# Substitutions in a nanobody against a hotdog fold thioesterase

The target is a hotdog fold thioesterase from Erythrobacteraceae.

Target sequence: MGLRMLDQHMNYRDMAHGGVLSTFADVAMSWQVHASEDPPLPVSTITLAVNFLAPARLGDWLVADMRIDRLGKRVAYCSGHILRGEEVLATATASFAVIRRI

Starting nanobody, numbered sequentially along the chain: QVQLQESGGGLVQAGDSLRLSCAASGRTSSIDGMGWFRQAPGKEREFVAASGSSTYYADSVKGRFTISRNNAKNTVYLQMNSLKPEDTAVYYCVAPIFILSIGGIQLFIAPYWGQGTQVTVSS

Folding the sequences together gives this model.
Amino acid sequence: MGLRMLDQHMNYRDMAHGGVLSTFADVAMSWQVHASEDPPLPVSTITLAVNFLAPARLGDWLVADMRIDRLGKRVAYCSGHILRGEEVLATATASFAVIRRI
Amino acid sequence: QVQLQESGGGLVQAGDSLRLSCAASGRTSSIDGMGWFRQAPGKEREFVAASGSSTYYADSVKGRFTISRNNAKNTVYLQMNSLKPEDTAVYYCVAPIFILSIGGIQLFIAPYWGQGTQVTVSS
């Protein structure tokens, strides 16, 4: 019981940590594409890959430093970093379906 | 797509006040919130204040600094009172800023940053 509870506690902490950073990366990169044109470009995530390099701590203020690597007619590609100050906590890459009005 | 221009920095003495301004230009129709970060020499960038659907302050400035906005001019202000030498930094304006709280962690998206304005507080 004790070992299983400790494992679940560690998993919850790690899983919540990873899920938070993954959601942040997805929203940050999709917003970059959405805001790149006027009127804004609706997008839908196709792929998201995140490397977790260091843990975020309770009370941290995190910055997503993301860029559009390529904006095509139908697909956009983004990458970047999640930072605490100048420390990189995660790297991310993503691709998005671009929805253009006709 | 958004350009940000900070102004109002300078050299002041401890206990003085200073007001920073930041005007957004370019594609400003979708700006939902604006904010301020700072970076002291040899230190990491740190959050100072944000004004969006709610107002947020770093603990180190709470009660001394006030953020306000003029939405018609797409301009954010930072009134800095009771300045201390520890407040010496380059102050960066950011816009838009979206603030998300998950699991007690504050997250923000700030795709555009100003060039910064220097604030120096002498003892």

All structures and binding effects described here are computed predictions, not measurements.

## CDR1 and CDR3 near target V20 to D38

The first mutant is R27V/I109L/Y112I. In the starting binder, R27 of CDR1 hydrogen-bonds to the backbone of target A35 and E37 and touches D38. In CDR3, I109 rests on target F24 and V27, and Y112 on target W31. The combination is expected to hurt and is dropped. No reliable complex emerges, so the lost hydrogen bonds and aromatic ring are only possible causes.

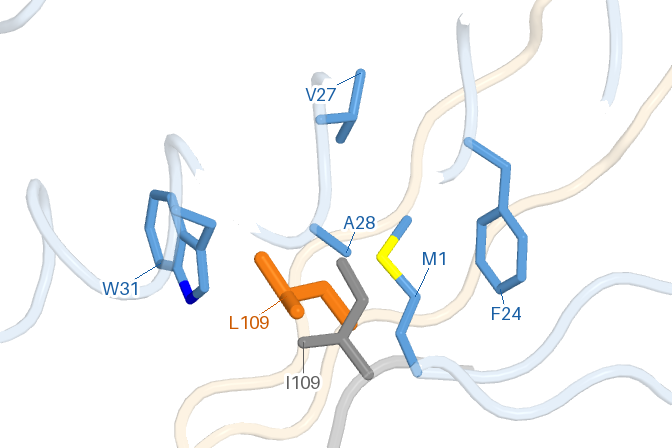
I109L near target F24, V27 and W31, with the old side chain gray, the new one orange and target residues blue. Here and below, any dashes link polar atoms that lie close in one sampled model; the text follows the consensus of the predictions, so the two can differ.

Q106E/L107I alters binder Q106, which has no stable partner, and L107, which touches target V20. This mutant is a poorer predicted binder than the starting design, which is retained. Its placement is uncertain, and the effects of added charge and altered branching cannot be separated.

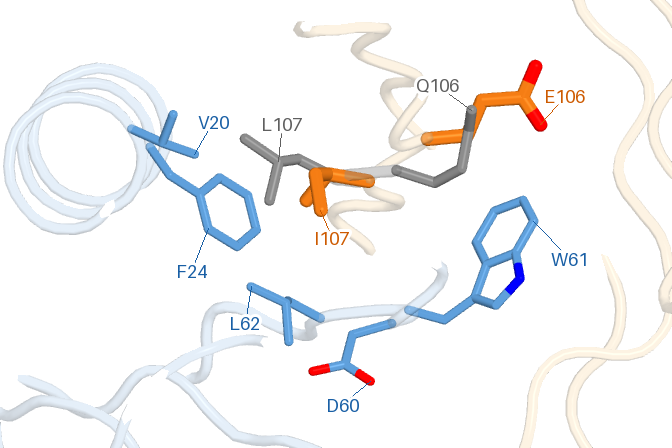
Q106E/L107I laid onto the earlier pose, near target V20, F24 and W61.

I97Q/I109G replaces binder I97, which lacks a steady contact, and removes the I109 side chain from target F24 and V27. The pair is predicted to be highly beneficial and becomes the best design so far. The binder shifts: Q97 meets target W31, F98 reaches target A28, and A50 and Y56 of CDR2 settle against target W61. Binder R27 lets go of target A35 and D38, and P96 leaves target W31. The gain probably reflects this repositioning, though neither substitution can be credited alone.

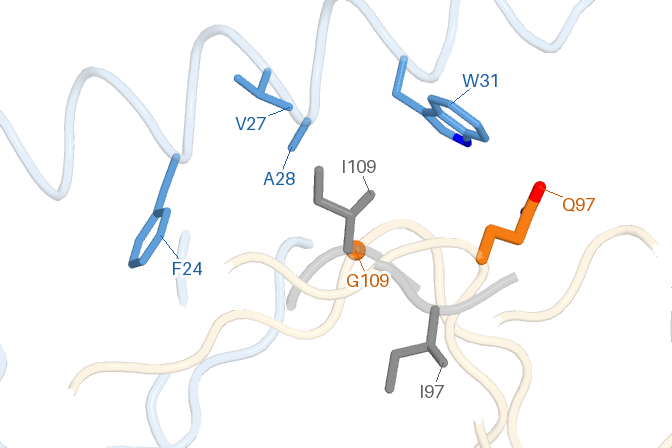
I97Q/I109G beside target F24, V27, A28 and W31.

L100W enlarges a CDR3 leucine that lies against target F24 and V27. It is predicted to be strongly deleterious and is discarded. The tryptophan keeps both partners and adds target T23, while binder F98 gains target F24 and binder F108 gains target V63. However, binder I102 loses target T23 and F24, and binder A50 loses target W61. The large ring seems to win its place at the expense of existing packing.

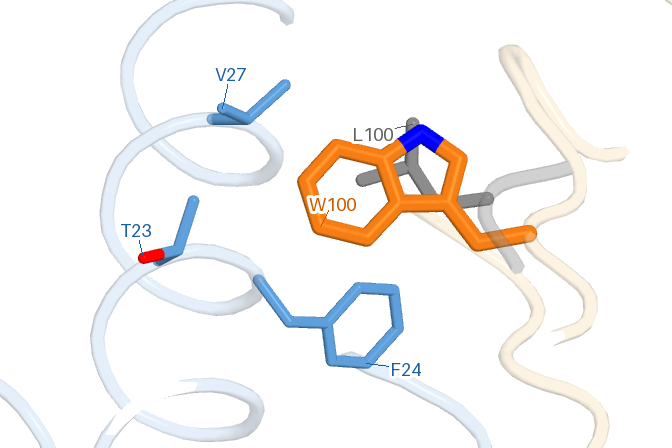
L100W beside target T23, F24 and V27.

## The target strand around W61 and nearby surfaces

L100G/Q106E removes the same leucine and changes binder Q106, which now pairs with the backbone of target D60 and L62 and both touches and hydrogen-bonds to W61. These substitutions are expected to hurt badly and are not kept. The binder cannot be placed reliably. Glycine may leave target F24 and V27 uncovered, and glutamate may be repelled by target D60.

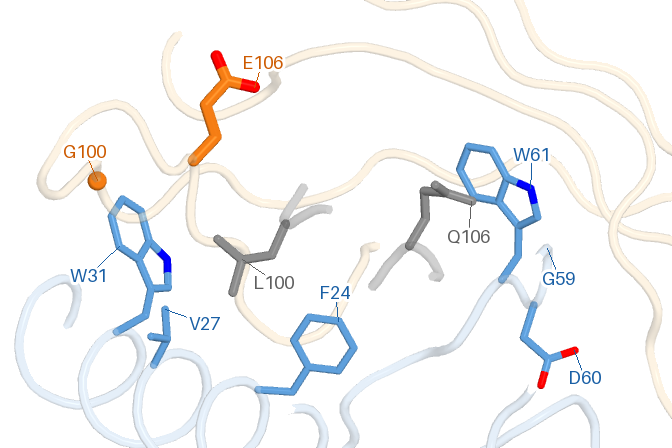
L100G/Q106E superimposed on the earlier pose, with target F24, V27, D60 and W61.

A50R/F108Y changes two binder residues that contact target W61, with F108 also forming backbone hydrogen bonds to target L62 and A64. The result is a far poorer predicted binder than the best design so far. Its binding mode is unresolved. A long, charged arginine may not fit where alanine sits, or the tyrosine hydroxyl may be costly to bury.

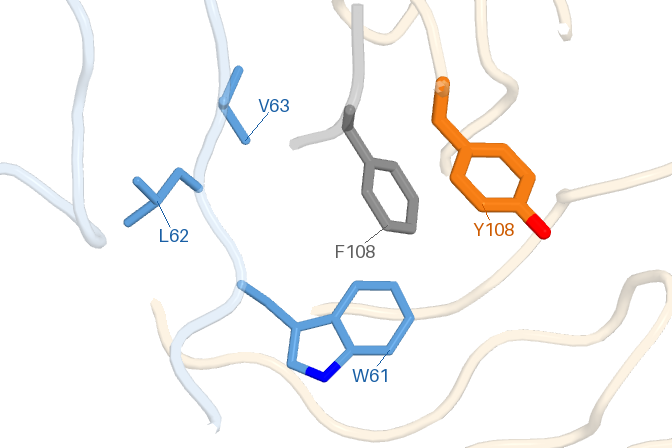
F108Y laid onto the earlier pose, beside target W61, L62 and V63.

F98W/I105F/A110Y enlarges three CDR3 side chains. F98 lies on target V27, A28 and W31, I105 sits among target F24, A56, R57 and L62, and A110 grazes target W31, Q32 and A64. The set is predicted to be very harmful and is dropped. No dependable arrangement is found, perhaps because the larger rings crowd the loop against the target.

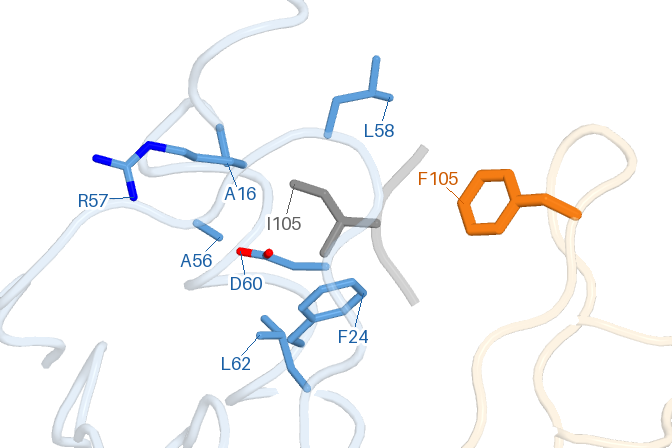
I105F overlaid on the earlier pose, among target F24, A56, R57 and L62.

I105L/F108Y/A110L revisits binder I105 near target F24 and L62, F108 on target W61, and the lightly engaged A110. It too is expected to hurt greatly, leaving the best design so far unchanged. There is no trustworthy complex to explain why. F108Y is shared with another unfavorable mutant, but neither isolates it.

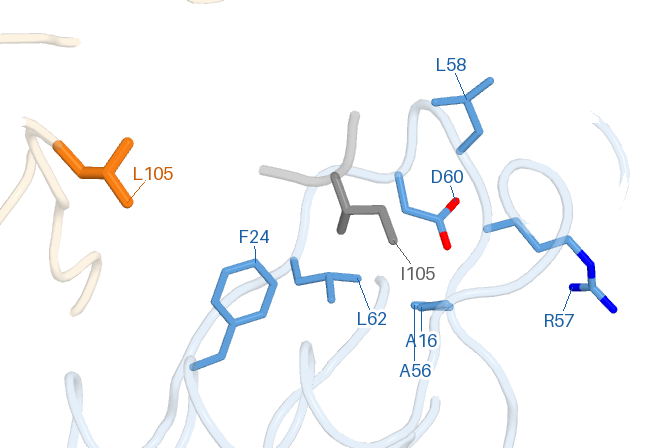
I105L in the earlier pose, surrounded by target F24, A56, R57 and L62.

F108L alone puts an aliphatic side chain in place of the binder ring on target W61. The substitution is predicted to be helpful and is carried forward. Leucine preserves that contact and the backbone bonds to target L62 and A64, and it picks up target V63 as binder F37 loses it. The smaller side chain may sit more comfortably across this face of the strand.

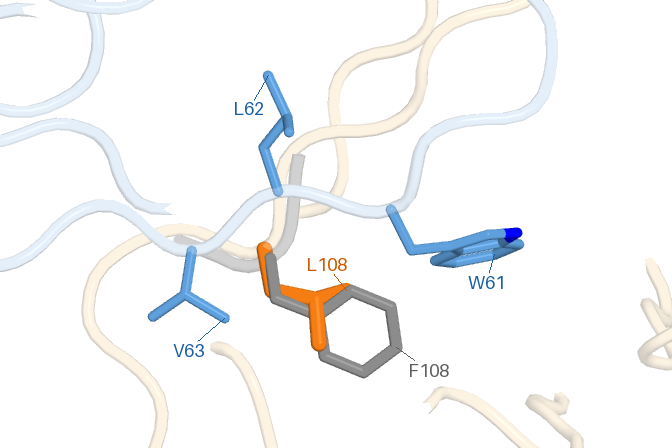
F108L against target W61, L62 and V63.

## The helical face at target F24 and W31 and its flanks

In Y56K/F98Y/P111L, the original binder residues contact target W61 (Y56), target A28 and W31 (F98), and target V63 (P111). The mutant is a much poorer predicted binder and is set aside. K56 still meets target W61, Y98 lies on target V27 and W31, and L111 only brushes target V63. Binder Q97 gains a hydrogen bond to target W31, which apparently cannot offset costs such as looser packing or the loss of proline's rigidity.

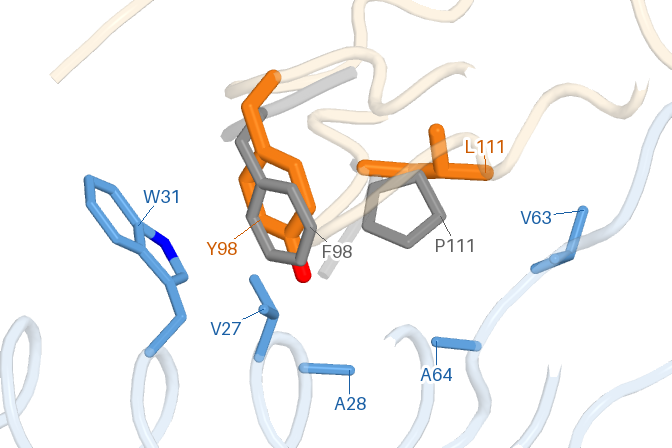
F98Y/P111L with target V27, A28, W31 and V63.

I102S places a small polar residue where binder I102 covers target V20, T23 and F24. On its own it is predicted to be strongly deleterious, and the mutant is dropped. The complex is poorly defined, suggesting that this version of CDR3 depends on the isoleucine for its hydrophobic hold on the helix.

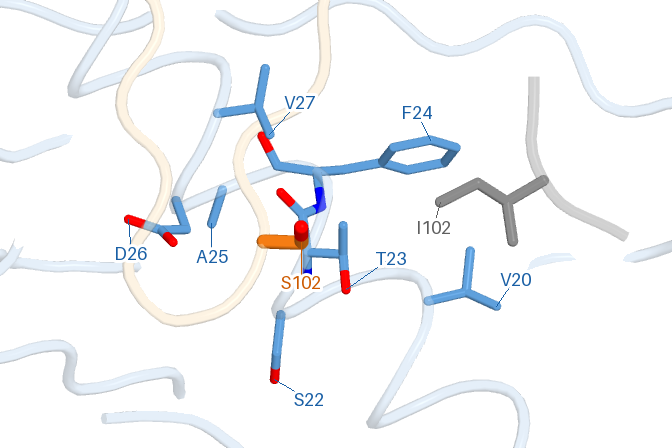
I102S laid onto the earlier pose, facing target V20, T23 and F24.

F98L/L107V shrinks binder F98, on target A28 and W31, and binder L107, which lies between target F24 and the strand residues L62, V63 and A64. The pair is expected to hurt substantially and is not adopted. No clear docking results. Trimming both side chains may leave too little nonpolar contact in this background.

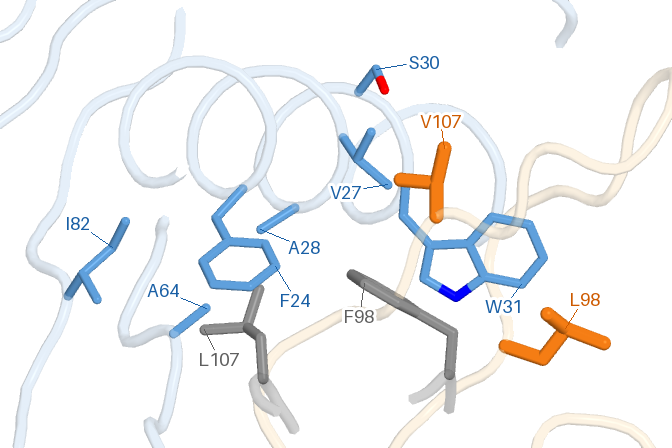
F98L/L107V superimposed on the earlier pose, near target F24, A28, W31 and A64.

Q97I/I102S/L108M alters binder Q97, in slight contact with target W31, together with I102 on the target helix and L108 on target W61 and V63. It is predicted to be very harmful relative to the best design so far. The binder's position is uncertain. I102S could account for the loss by itself, so little can be inferred about the other two substitutions.

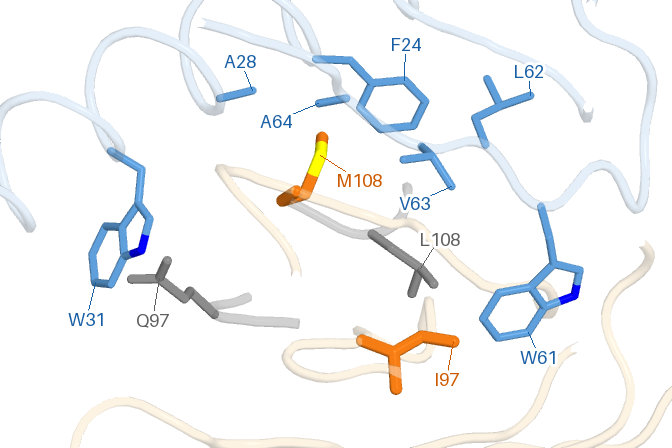
Q97I/L108M overlaid on the earlier pose, with target W31, W61 and V63.

F98L by itself removes the binder ring that meets target A28 and W31. This gives a far poorer predicted binder, which is discarded. The mutant has no convincing placement, so the loop as it stands appears to need the broad surface of phenylalanine on this part of the helix.

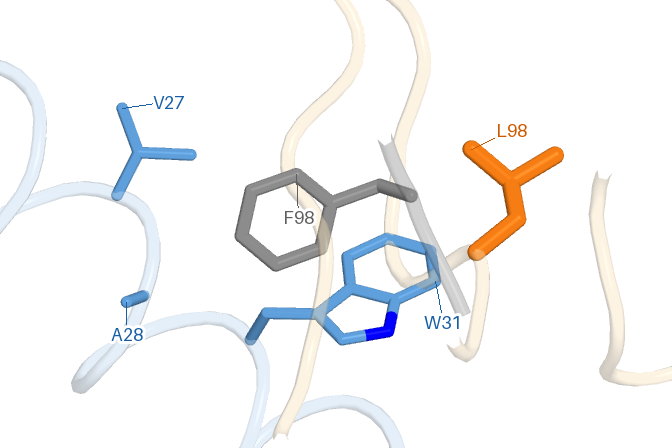
F98L in the earlier pose, beside target V27, A28 and W31.

F98Y/L100A adds a hydroxyl to that ring and shortens the binder leucine on target F24 and V27. The two are expected to hurt severely and are not retained. Without a reliable structure the cause is unclear, although alanine presumably covers much less of the helix than leucine.

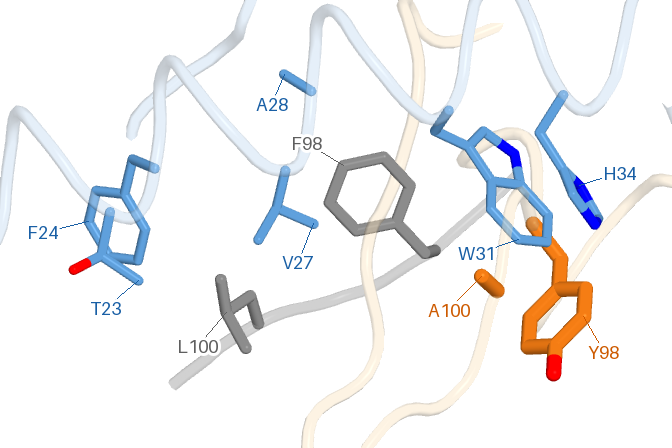
F98Y/L100A laid onto the earlier pose, along target F24, V27, A28 and W31.

## Contacts across the strand and helix

Y56I/Q106A replaces two binder side chains that rest against target W61, with Q106 also pairing with the backbone of target D60 and L62. The mutant is predicted to be highly deleterious and is dropped. Its contacts cannot be assigned with confidence. Alanine can still form backbone hydrogen bonds, so reduced side-chain packing around target W61 is a plausible cause.

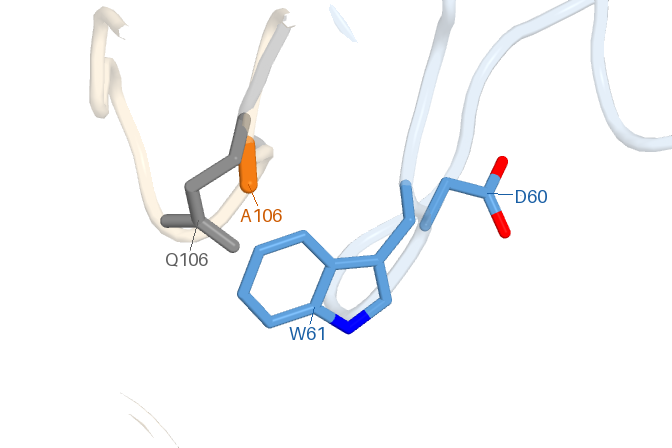
Q106A next to target D60 and W61.

I102S/L107V/G109I changes three CDR3 positions. I102 covers target V20, T23 and F24, L107 bridges target F24 and the strand, and G109 just reaches target A64. The combination is expected to help and becomes the best design so far. S102 still touches target V20 and F24, and V107 keeps the leucine's partners. I109 spreads over target V27, A28 and W31, taking the last two over from binder F98. This new anchor may make I102 dispensable, which would explain why a serine that is unfavorable alone is accepted here.

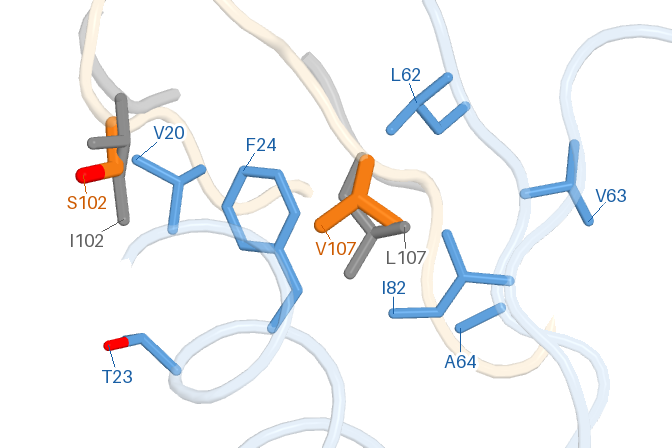
I102S/L107V with target V20, T23, F24, L62 and A64.

Y56D/F98L/L100M acts on binder Y56 at target W61, F98, now on target V27, and L100 at target F24 and V27. The mutant is a better predicted binder, and all three substitutions are carried forward. D56 and M100 keep their predecessors' partners, L98 contacts target W31, and binder I109 loses target V27. With I109 covering target A28 and W31, a ring at binder position 98 may no longer be needed, and flexible methionine may adapt well to the helix. The individual contributions remain unresolved.

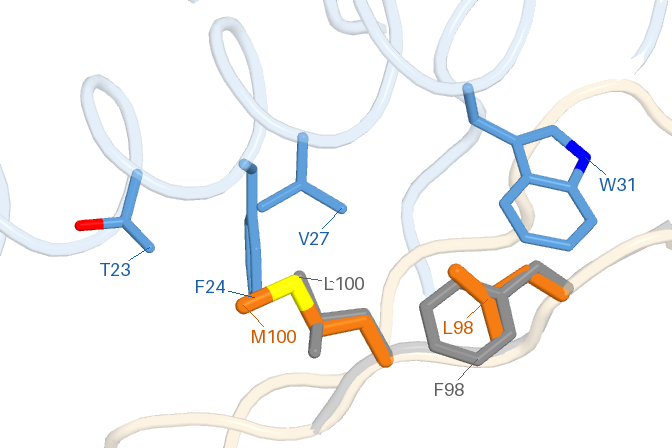
F98L/L100M beside target T23, F24, V27 and W31.

Q97L/V107I/L108F replaces binder Q97, which touches and hydrogen-bonds to target W31, V107, between target F24 and the strand, and L108, on target W61. It is predicted to be very harmful and is not kept. The binder shifts, L97 has no stable partner, and binder A50 and D56 leave target W61, although F108 keeps the strand pairing. New contacts form between binder I107, P96 and I105 and target I82, W31 and A16, respectively, and binder S29 hydrogen-bonds to target D38. These apparently do not make up for the lost glutamine and CDR2 contacts.

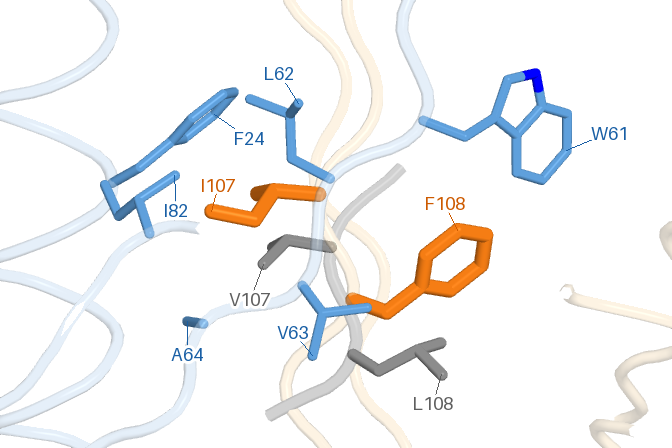
V107I/L108F near target F24, W61, L62, A64 and I82.

## The complete interface

The best design overall carries Y56D/I97Q/F98L/L100M/I102S/L107V/F108L, with isoleucine restored at position 109. It is a far better predicted binder than the starting nanobody, and its interface is modelled with confidence.

Final sequence: QVQLQESGGGLVQAGDSLRLSCAASGRTSSIDGMGWFRQAPGKEREFVAASGSSTDYADSVKGRFTISRNNAKNTVYLQMNSLKPEDTAVYYCVAPQLIMSSGGIQVLIAPYWGQGTQVTVSS

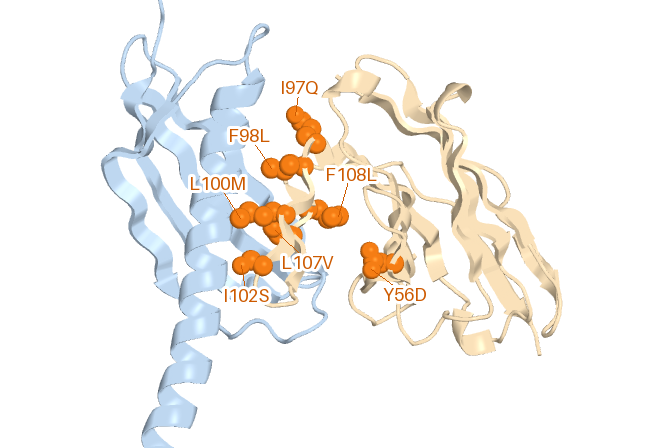
The final complex, with the target pale blue, the binder pale orange and side chains that differ from the start as orange spheres.

The predictions favor a CDR3 that pairs with the target strand while covering the neighboring helix with nonpolar side chains. Binder G104, Q106 and L108 form backbone hydrogen bonds along target G59, D60, L62 and A64. Target W61 is surrounded by binder F47, A50, D56, Q106 and L108, and target V63 meets binder P111 and W113. At binder position 108, leucine is preferred to phenylalanine.

On the helix, target F24 gathers binder M100, S102, I105 and V107, with medium-sized hydrophobic residues favored at 100, 105 and 107. Target W31 takes nonpolar contacts from binder L98 and I109 and a hydrogen bond from the Q97 amide. At the rim, binder R27 forms a salt bridge with target D38, and binder Q39 and E44 hydrogen-bond to target E86.

The predictions argue against tryptophan at binder position 100. From combined substitutions only, they also disfavor very small residues there, tyrosine at 98 or 108, added bulk at 50 or 110, and replacement of Q97, I105 or Q106. Hydrophobic cover on the helix is best trimmed only when another residue can supply it: I102S and F98L are each expected to hurt badly alone while position 109 is glycine, yet both belong to better predicted binders that carry V107 and I109.